# Substitutions in a minibinder against a peptidyl-prolyl isomerase

The target is a peptidyl-prolyl cis-trans isomerase from Desulforamulus ferrireducens. Its site is a hydrophobic patch on strands, bordered by loops and a little helix. Every structure and binding outcome here is a prediction from a modelled interface, not a measurement.

Target sequence: MAIDLNKQYIAEINTNLGTFKIKLLASQTPVTVNNFVFLAKNNFYDGVKFHRVIKGFMIQTGDPTGTGAGGPGYTFQDELPPVLPYDTGIVAMANSGPNTNGSQFFICNGEGAKALNNNPNYTVFGQVIEGMEVVQKISATPVQKNKFGELSSPIEDIYIESITIKEE

Starting binder, 75 residues: MEIEQLSEEQFEELVEKNKKFVEEFKRKSQPLDGQYVVDSEGNNYFIRMGAEGEVQIAKIIDPNFDPKKHKAKKI

The two are predicted to dock like this:
Amino acid sequence: MAIDLNKQYIAEINTNLGTFKIKLLASQTPVTVNNFVFLAKNNFYDGVKFHRVIKGFMIQTGDPTGTGAGGPGYTFQDELPPVLPYDTGIVAMANSGPNTNGSQFFICNGEGAKALNNNPNYTVFGQVIEGMEVVQKISATPVQKNKFGELSSPIEDIYIESITIKEE
Amino acid sequence: MEIEQLSEEQFEELVEKNKKFVEEFKRKSQPLDGQYVVDSEGNNYFIRMGAEGEVQIAKIIDPNFDPKKHKAKKI
């Protein structure tokens, strides 16, 4: 296990557009936070793009292939119901159905994310506590159509440079 | 994972051939939901929901993709 449940964890996400900090909900979603901390400490997220950016909804990252179809080569269980409702600043795992969490996660950036509360199927494992303006800067980037035909792919790449895990 | 964009004609044909599955996917899914699927010819796809409730599909052309390992659903 990469985490101690008696400790507080903060992820500092350093991107080419700035830095934001996520409080990791380790005691409430230990499986998910353990996976995220493990991947972050092994530099899994270094160079990974924000491949899906939808202003007023969410920004998505964590696929090392940059396509939205990839992951870390394994899946793990959901931790549901979500510990917080989906709202601006909430961080949750993307999935491809029940118990299919991998490495992709998203950060809610606006009111459109509240629609997810109608069927709350994404594990909430974090909350932005600093640098929400950086998240909104990423969210405002010009986008183009991706290979799914969605206007959500940044025209200029935005990527995670590094993630620093801090224990408190 | 290597993926390929479908042409409008390829998309429309795939949706029409698999209309029952696609309608059920739309009914059960919400934004951000997705899954791996495989058709009767062995072609692999990733199907997902867009933010406005539209179905989106890309073809998986990665030679290392194994539909059984990814638990792809038959369509």
């Amino acid at each position: 296990m990469a985490i101690d449940l008696n400790k507080q964890y903060i992820a500092e996400i350093n991107t080419n557009l700035g830095t934001f900090k996520i409080k990791l909900l380790a005691s409430q979603t230990p499986v998910t936070v353990n996976n995220f901390v493990f991947l972050a400490k092994n530099n899994f997220y270094d160079g990974v793009k924000f491949h899906r950016v939808i202003k007023g909804f969410m920004i998505q990252t964590g696929d090392p292939t940059g396509t939205g179809a990839g992951g870390p080569g394994y899946t793990f269980q959901d931790e549901l119901p979500p510990v917080l409702p989906y709202d601006t600043g909430i961080v949750a795992m993307a999935n491809s159905g029940p118990n299919t969490n991998g490495s992709q996660f998203f950060i809610c950036n606006g009111e459109g994310a509240k629609a997810l509360n109608n069927n709350p199927n994404y594990t909430v494992f974090g909350q932005v506590i600093e640098g929400m303006e950086v998240v909104q800067k990423i969210s405002a980037t010009p986008v183009q159509k991706n290979k799914f035909g969605e206007l959500s792919s940044p025209i200029e790449d935005i990527y995670i440079e590094s993630i620093t895990i801090k224990e408190e | 994972m290597e993926i390929e964009q479908l042409s409008e004609e390829q998309f429309e044909e795939l949706v029409e051939k698999n209309k029952k599955f696609v309608e059920e996917f739309k009914r059960k899914s919400q934004p951000l939901d997705g899954q791996y699927v495989v058709d009767s010819e062995g072609n692999n796809y990733f199907i997902r929901m867009g933010a406005e409730g539209e179905v989106q599909i890309a073809k998986i052309i990665d030679p290392n993709f194994d539909p059984k390992k990814h638990k792809a659903k038959k369509i």

On the target, F57, M58, F106, L116 and Y122 form a pocket. R52, F148 and E150 make a second, partly charged surface, and the loops carrying A69, S96 and N119 supply the rim. All substitutions are in the binder, each trial building on the best design so far.

## The F148 surface and the rim

Trial 1 makes E54R and Q56N. Binder E54 sits near the like-charged target E150, while binder Q56, on the same third strand, packs against target F148 and hydrogen-bonds to E150. Set against the starting design, the variant is predicted to be far inferior and has no reliable pose. The shorter asparagine may fall short of its partners, outweighing any relief of repulsion.

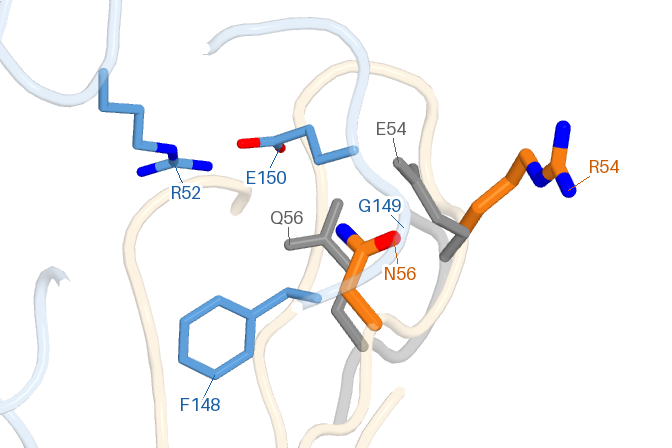
Q56N and E54R are shown by target R52, F148 and E150, with old side chains gray, new ones orange and target residues blue. Here and below, any dashes link polar atoms that lie close in one sampled model; the text counts only contacts that most of the models share.

Trial 2 makes E4D and Q35T. Binder loop residue E4 has no lasting contact, and Q35, on the first strand, only grazes target S96. Predicted binding strength shrinks sharply, and the binder's placement becomes uncertain. The contacts do not explain this loss.

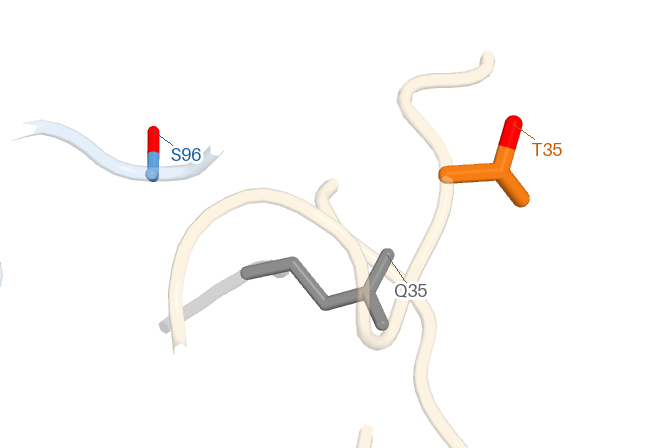
Q35T, overlaid on the earlier pose, is shown with target S96.

Trial 3 makes P31V and M49D. Binder loop residue P31 rests on target F57, with a backbone hydrogen bond to Y122; the backbone of binder M49, on the second strand, bonds to target R52. The variant should come out far behind the best design so far, and no clear complex emerges. Losing proline's rigidity or adding a charge to the strand could be responsible.

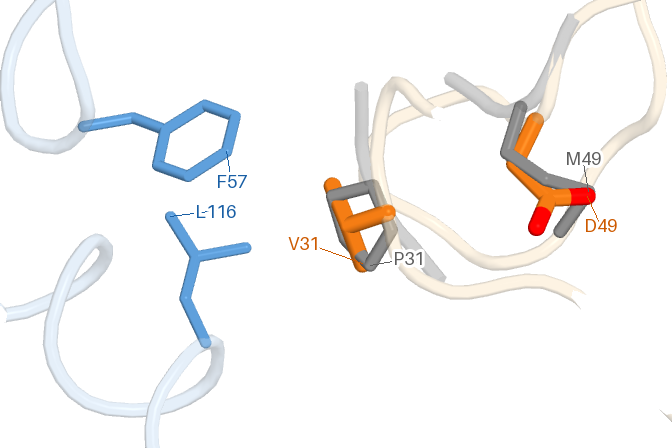
P31V and M49D, overlaid on the earlier pose, are shown with target F57 and L116.

Trial 4 makes I3F and A58K. Binder I3, in the N-terminal loop, lies against target T67, K147 and F148, and third-strand A58 also meets target F148. Following these substitutions, the binder is expected to bind much more weakly, with no dependable orientation. Either larger side chain may crowd that target ring.

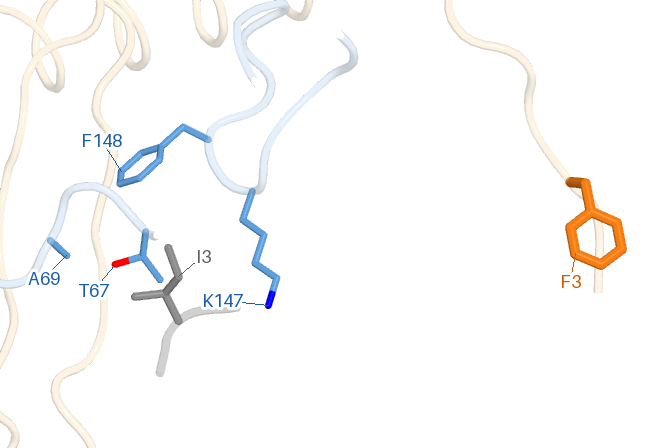
I3F, overlaid on the earlier pose, is shown with target T67, A69, K147 and F148.

Trial 5 makes Q30I and F46Y. Binder loop residue Q30 hydrogen-bonds to the backbone of target N119, and second-strand F46 contacts target S96 and F148. The pair is predicted to be unfavorable for binding, and the new contacts are unresolved. Isoleucine's lack of a hydrogen-bonding side chain is one plausible cause.

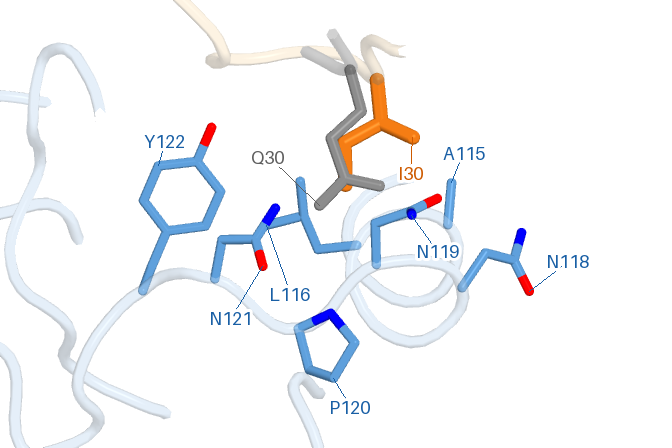
Q30I is shown with target L116, N119, Y122 and their neighbors.

Trial 6 makes R48V and A58S. Binder R48, on the second strand, forms a salt bridge with target E150 and leans on F148 and the like-charged R52; binder A58 touches target F148. Of the two designs, the better predicted binder is by far the best design so far. The variant cannot be placed reliably, perhaps because valine offers neither arginine's charge nor its reach.

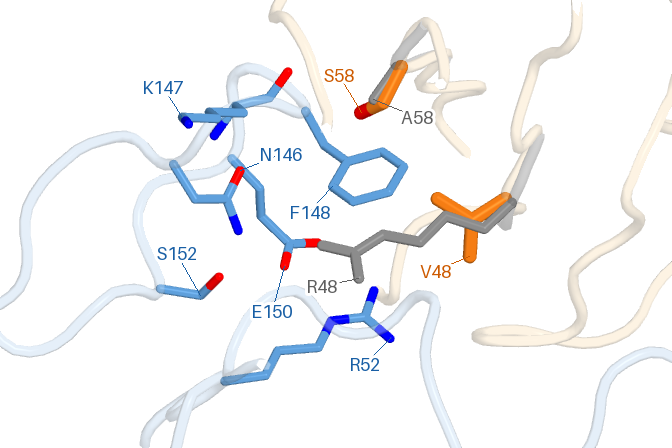
R48V and A58S, overlaid on the earlier pose, are shown with target R52, F148 and E150.

## The pocket's edge and the flanking loops

Trial 7 makes Q5E, K20E and A51P, still on the starting design. In the binder's loops, Q5 touches target K147 and A51 touches target I54 and F57; binder K20, on the second helix, has no steady partner. Set against the best design so far, the variant shows superior computed binding and is carried forward.

Binder E5 stays on target K147, and binder P51 adds target E150 to alanine's contacts. The backbone of binder L32 gains a hydrogen bond to target Y122, while binder M1 stops packing against target T65 and binder M49 loses its bond to target R52. Charge complementarity at E5 or a stiffer loop at P51 may help, but the effects cannot be separated.

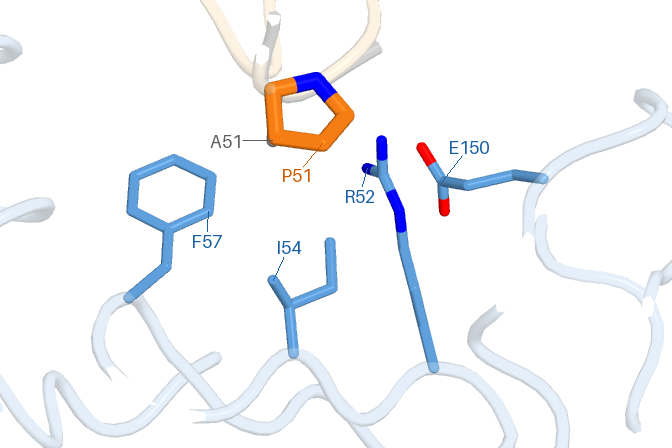
A51P is shown with target R52, I54, F57 and E150.

Trial 8 makes M1L and A58Q. The binder's terminal M1 rests on target A69, and its A58 on target F148. Modelled binding strength shrinks greatly, leaving no trustworthy pose. Lysine, serine and glutamine at binder position 58 all accompany large losses, suggesting a need for something small and nonpolar, although none is tested alone.

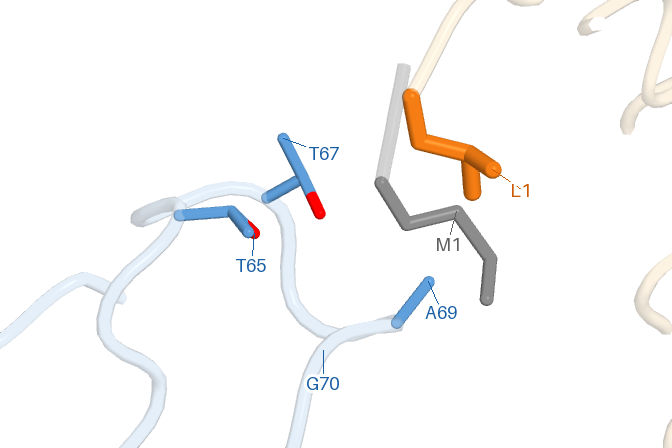
M1L is shown with target T65, T67, A69 and G70.

Trial 9 makes K28E and G34S. Binder K28, on the second helix, brushes target N119, and first-strand G34 makes only glancing contact with target N95, S96 and G97. The variant should come out ahead of the best design so far, and both substitutions are kept. Binder S34 now hydrogen-bonds to the backbone of target N95, while binder E28 has no persistent contact. The new bond is a likely contributor, though the charge reversal may also matter.

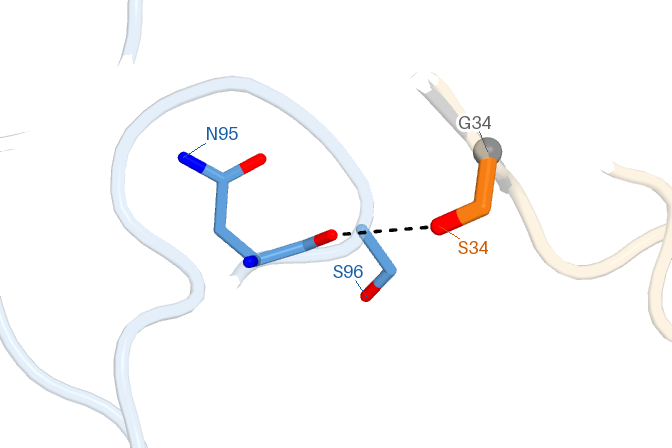
G34S is shown with target N95 and S96.

Trial 10 makes E5Y and R48Y. Binder E5 lies against target K147, and binder R48 holds its salt bridge to target E150. Following the change, the binder is predicted to bind far more weakly, and its position is ill defined. Tyrosines can pack, but probably cannot stand in for complementary charges.

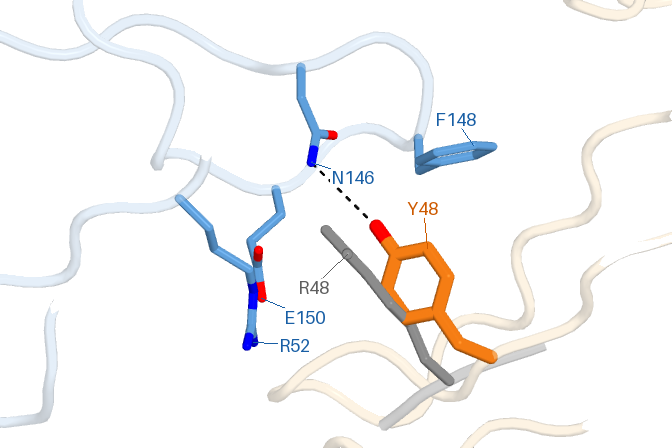
R48Y is shown with target R52, N146, F148 and E150.

## The hydrophobic pocket and its surroundings

Trial 11 makes L32Y and Y36L on the first strand. Binder L32 sits in the target pocket among F57, M58, F106, L116 and Y122; binder Y36 touches target S96 and hydrogen-bonds to the backbone of A69. The pair is computed to be strongly unfavorable for binding, with no convincing docked arrangement. Tyrosine may be too bulky and polar for the pocket.

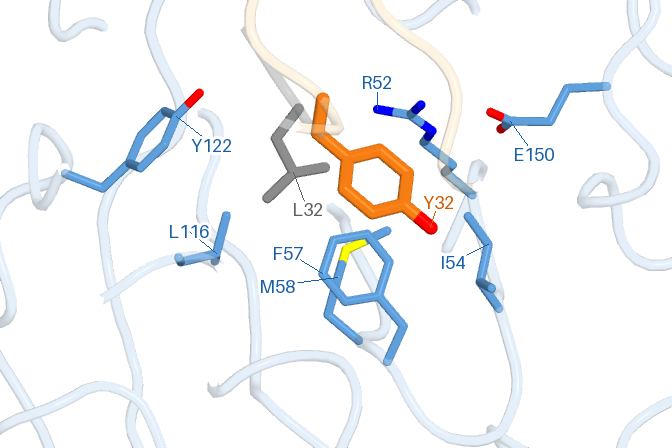
L32Y, overlaid on the earlier pose, is shown with target F57, M58, L116 and Y122.

Trial 12 makes E5L and Q30S. Binder E5 contacts target K147, while binder Q30 lies along target L116 and N119, bonding to the latter's backbone. Of the two designs, the best design so far is expected to bind much better. The variant's contacts are uncertain. Serine, like isoleucine earlier, may be unable to make glutamine's bond, and leucine removes a charge beside the target lysine.

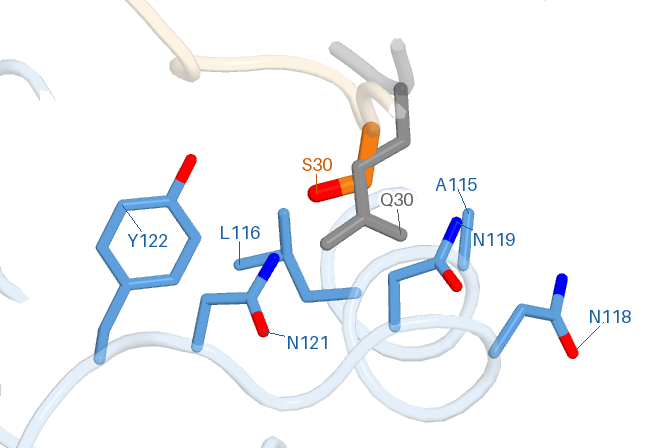
Q30S is shown with target L116, N119, Y122 and their neighbors.

Trial 13 makes L32R, D33I and R48A. Binder L32 occupies the pocket, its neighbor D33 hydrogen-bonds to target Y122 through backbone and side chain, and binder R48 pairs with target E150. Against the best design so far, predicted binding is far inferior, and no settled pose appears. Placing a charge in a hydrophobic pocket while removing polar partners probably compounds the cost.

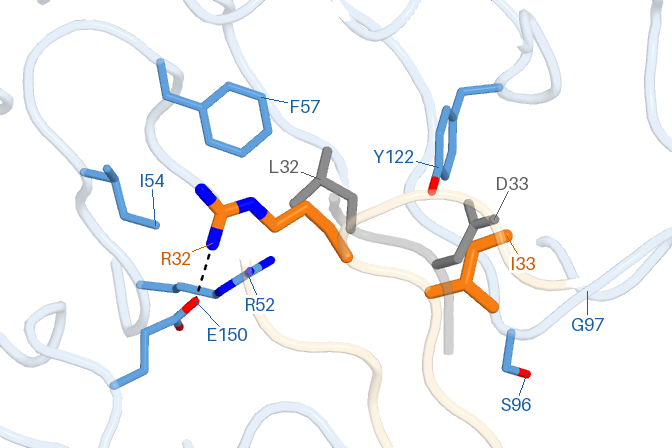
L32R and D33I are shown with target R52, F57, S96, Y122 and E150.

Trial 14 makes P31I and L32V. Binder P31 lies on target F57, just before binder L32 enters the pocket. Computed binding strength shrinks steeply, and the complex is not modelled with confidence. Hydrophobicity alone seems insufficient: valine is shorter than leucine, and isoleucine lacks proline's backbone constraint.

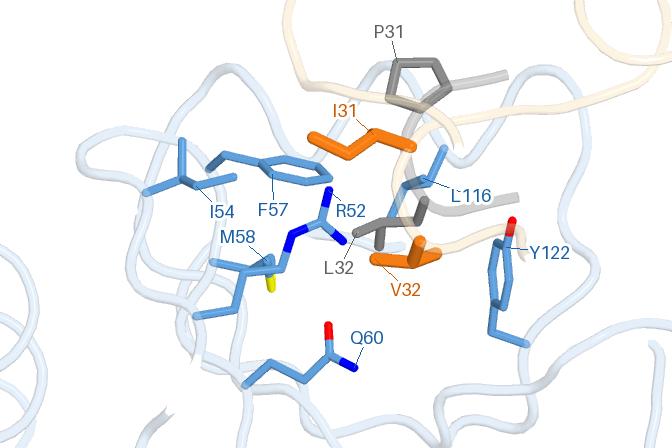
L32V and P31I are shown with target F57, M58, Q60, L116 and Y122.

Trial 15 makes Y36F and P63K. Binder Y36 bonds to the backbone of target A69 and touches S96, while binder loop residue P63 has no regular contact. The variant should come out ahead of the best design so far, and it is carried forward. Binder F36 gives up the hydrogen bond and packs against target A69 and S96, binder M1 regains target T65, and binder K63 finds no steady partner. Ring packing may matter more here than the hydroxyl, although an indirect effect of P63K remains possible.

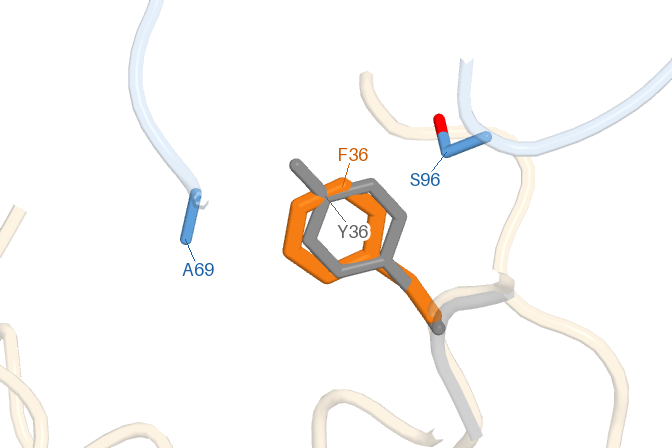
Y36F is shown with target A69 and S96.

Trial 16 makes L32A, P51A and Q56N. Binder L32 fills the pocket, binder P51 covers target I54 and F57, and binder Q56 engages target F148 and E150. Following these substitutions, the binder is predicted to bind far more weakly and lacks a credible pose. Each side chain gets smaller, probably leaving gaps at both the pocket and the F148 surface.

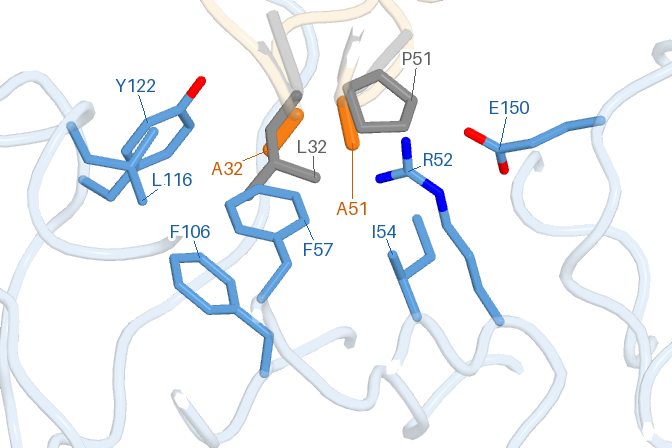
L32A and P51A are shown with target I54, F57, F106, L116 and Y122.

## The whole interface

The best design overall comes from trial 15 and carries Q5E, K20E, K28E, G34S, Y36F, A51P and P63K. It is predicted to bind far better than the starting design, with a confidently modelled interface.

Final sequence: MEIEELSEEQFEELVEKNKEFVEEFKRESQPLDSQFVVDSEGNNYFIRMGPEGEVQIAKIIDKNFDPKKHKAKKI

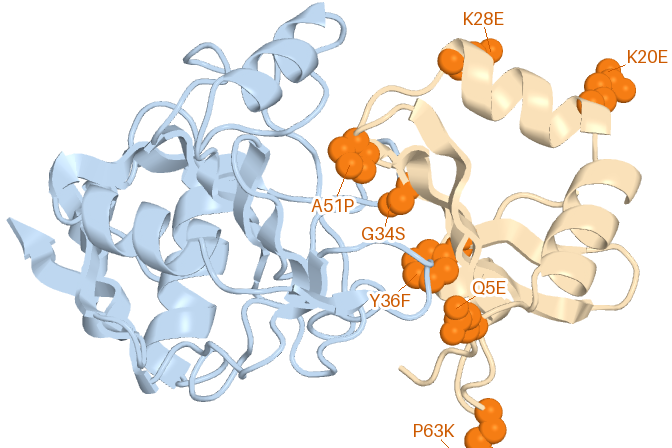
The final complex is shown with the target pale blue, the binder pale orange and side chains that differ from the start as orange spheres.

No substitution is tested alone, so preferences at individual positions are inferences. At the target's pocket, the predictions favor leucine at binder position 32; variants with tyrosine, arginine, valine or alanine there all fall far behind. Around it, they favor binder prolines at 31 and 51 against target F57, aspartate at 33 bonding to target Y122, and glutamine at 30 reaching the backbone of target N119.

Around target F148, they favor close packing by binder I3, F46 and a small A58, with binder R48 and Q56 long and polar enough to engage target E150. On the rim, they favor an acidic binder residue at 5 beside target K147, serine at 34 for the backbone of target N95, and phenylalanine at 36 against target A69 and S96.

The changes to avoid, on these predictions, are resizing or charging the pocket leucine, crowding target F148, and shortening or neutralizing the side chains that reach target E150, N119 and Y122.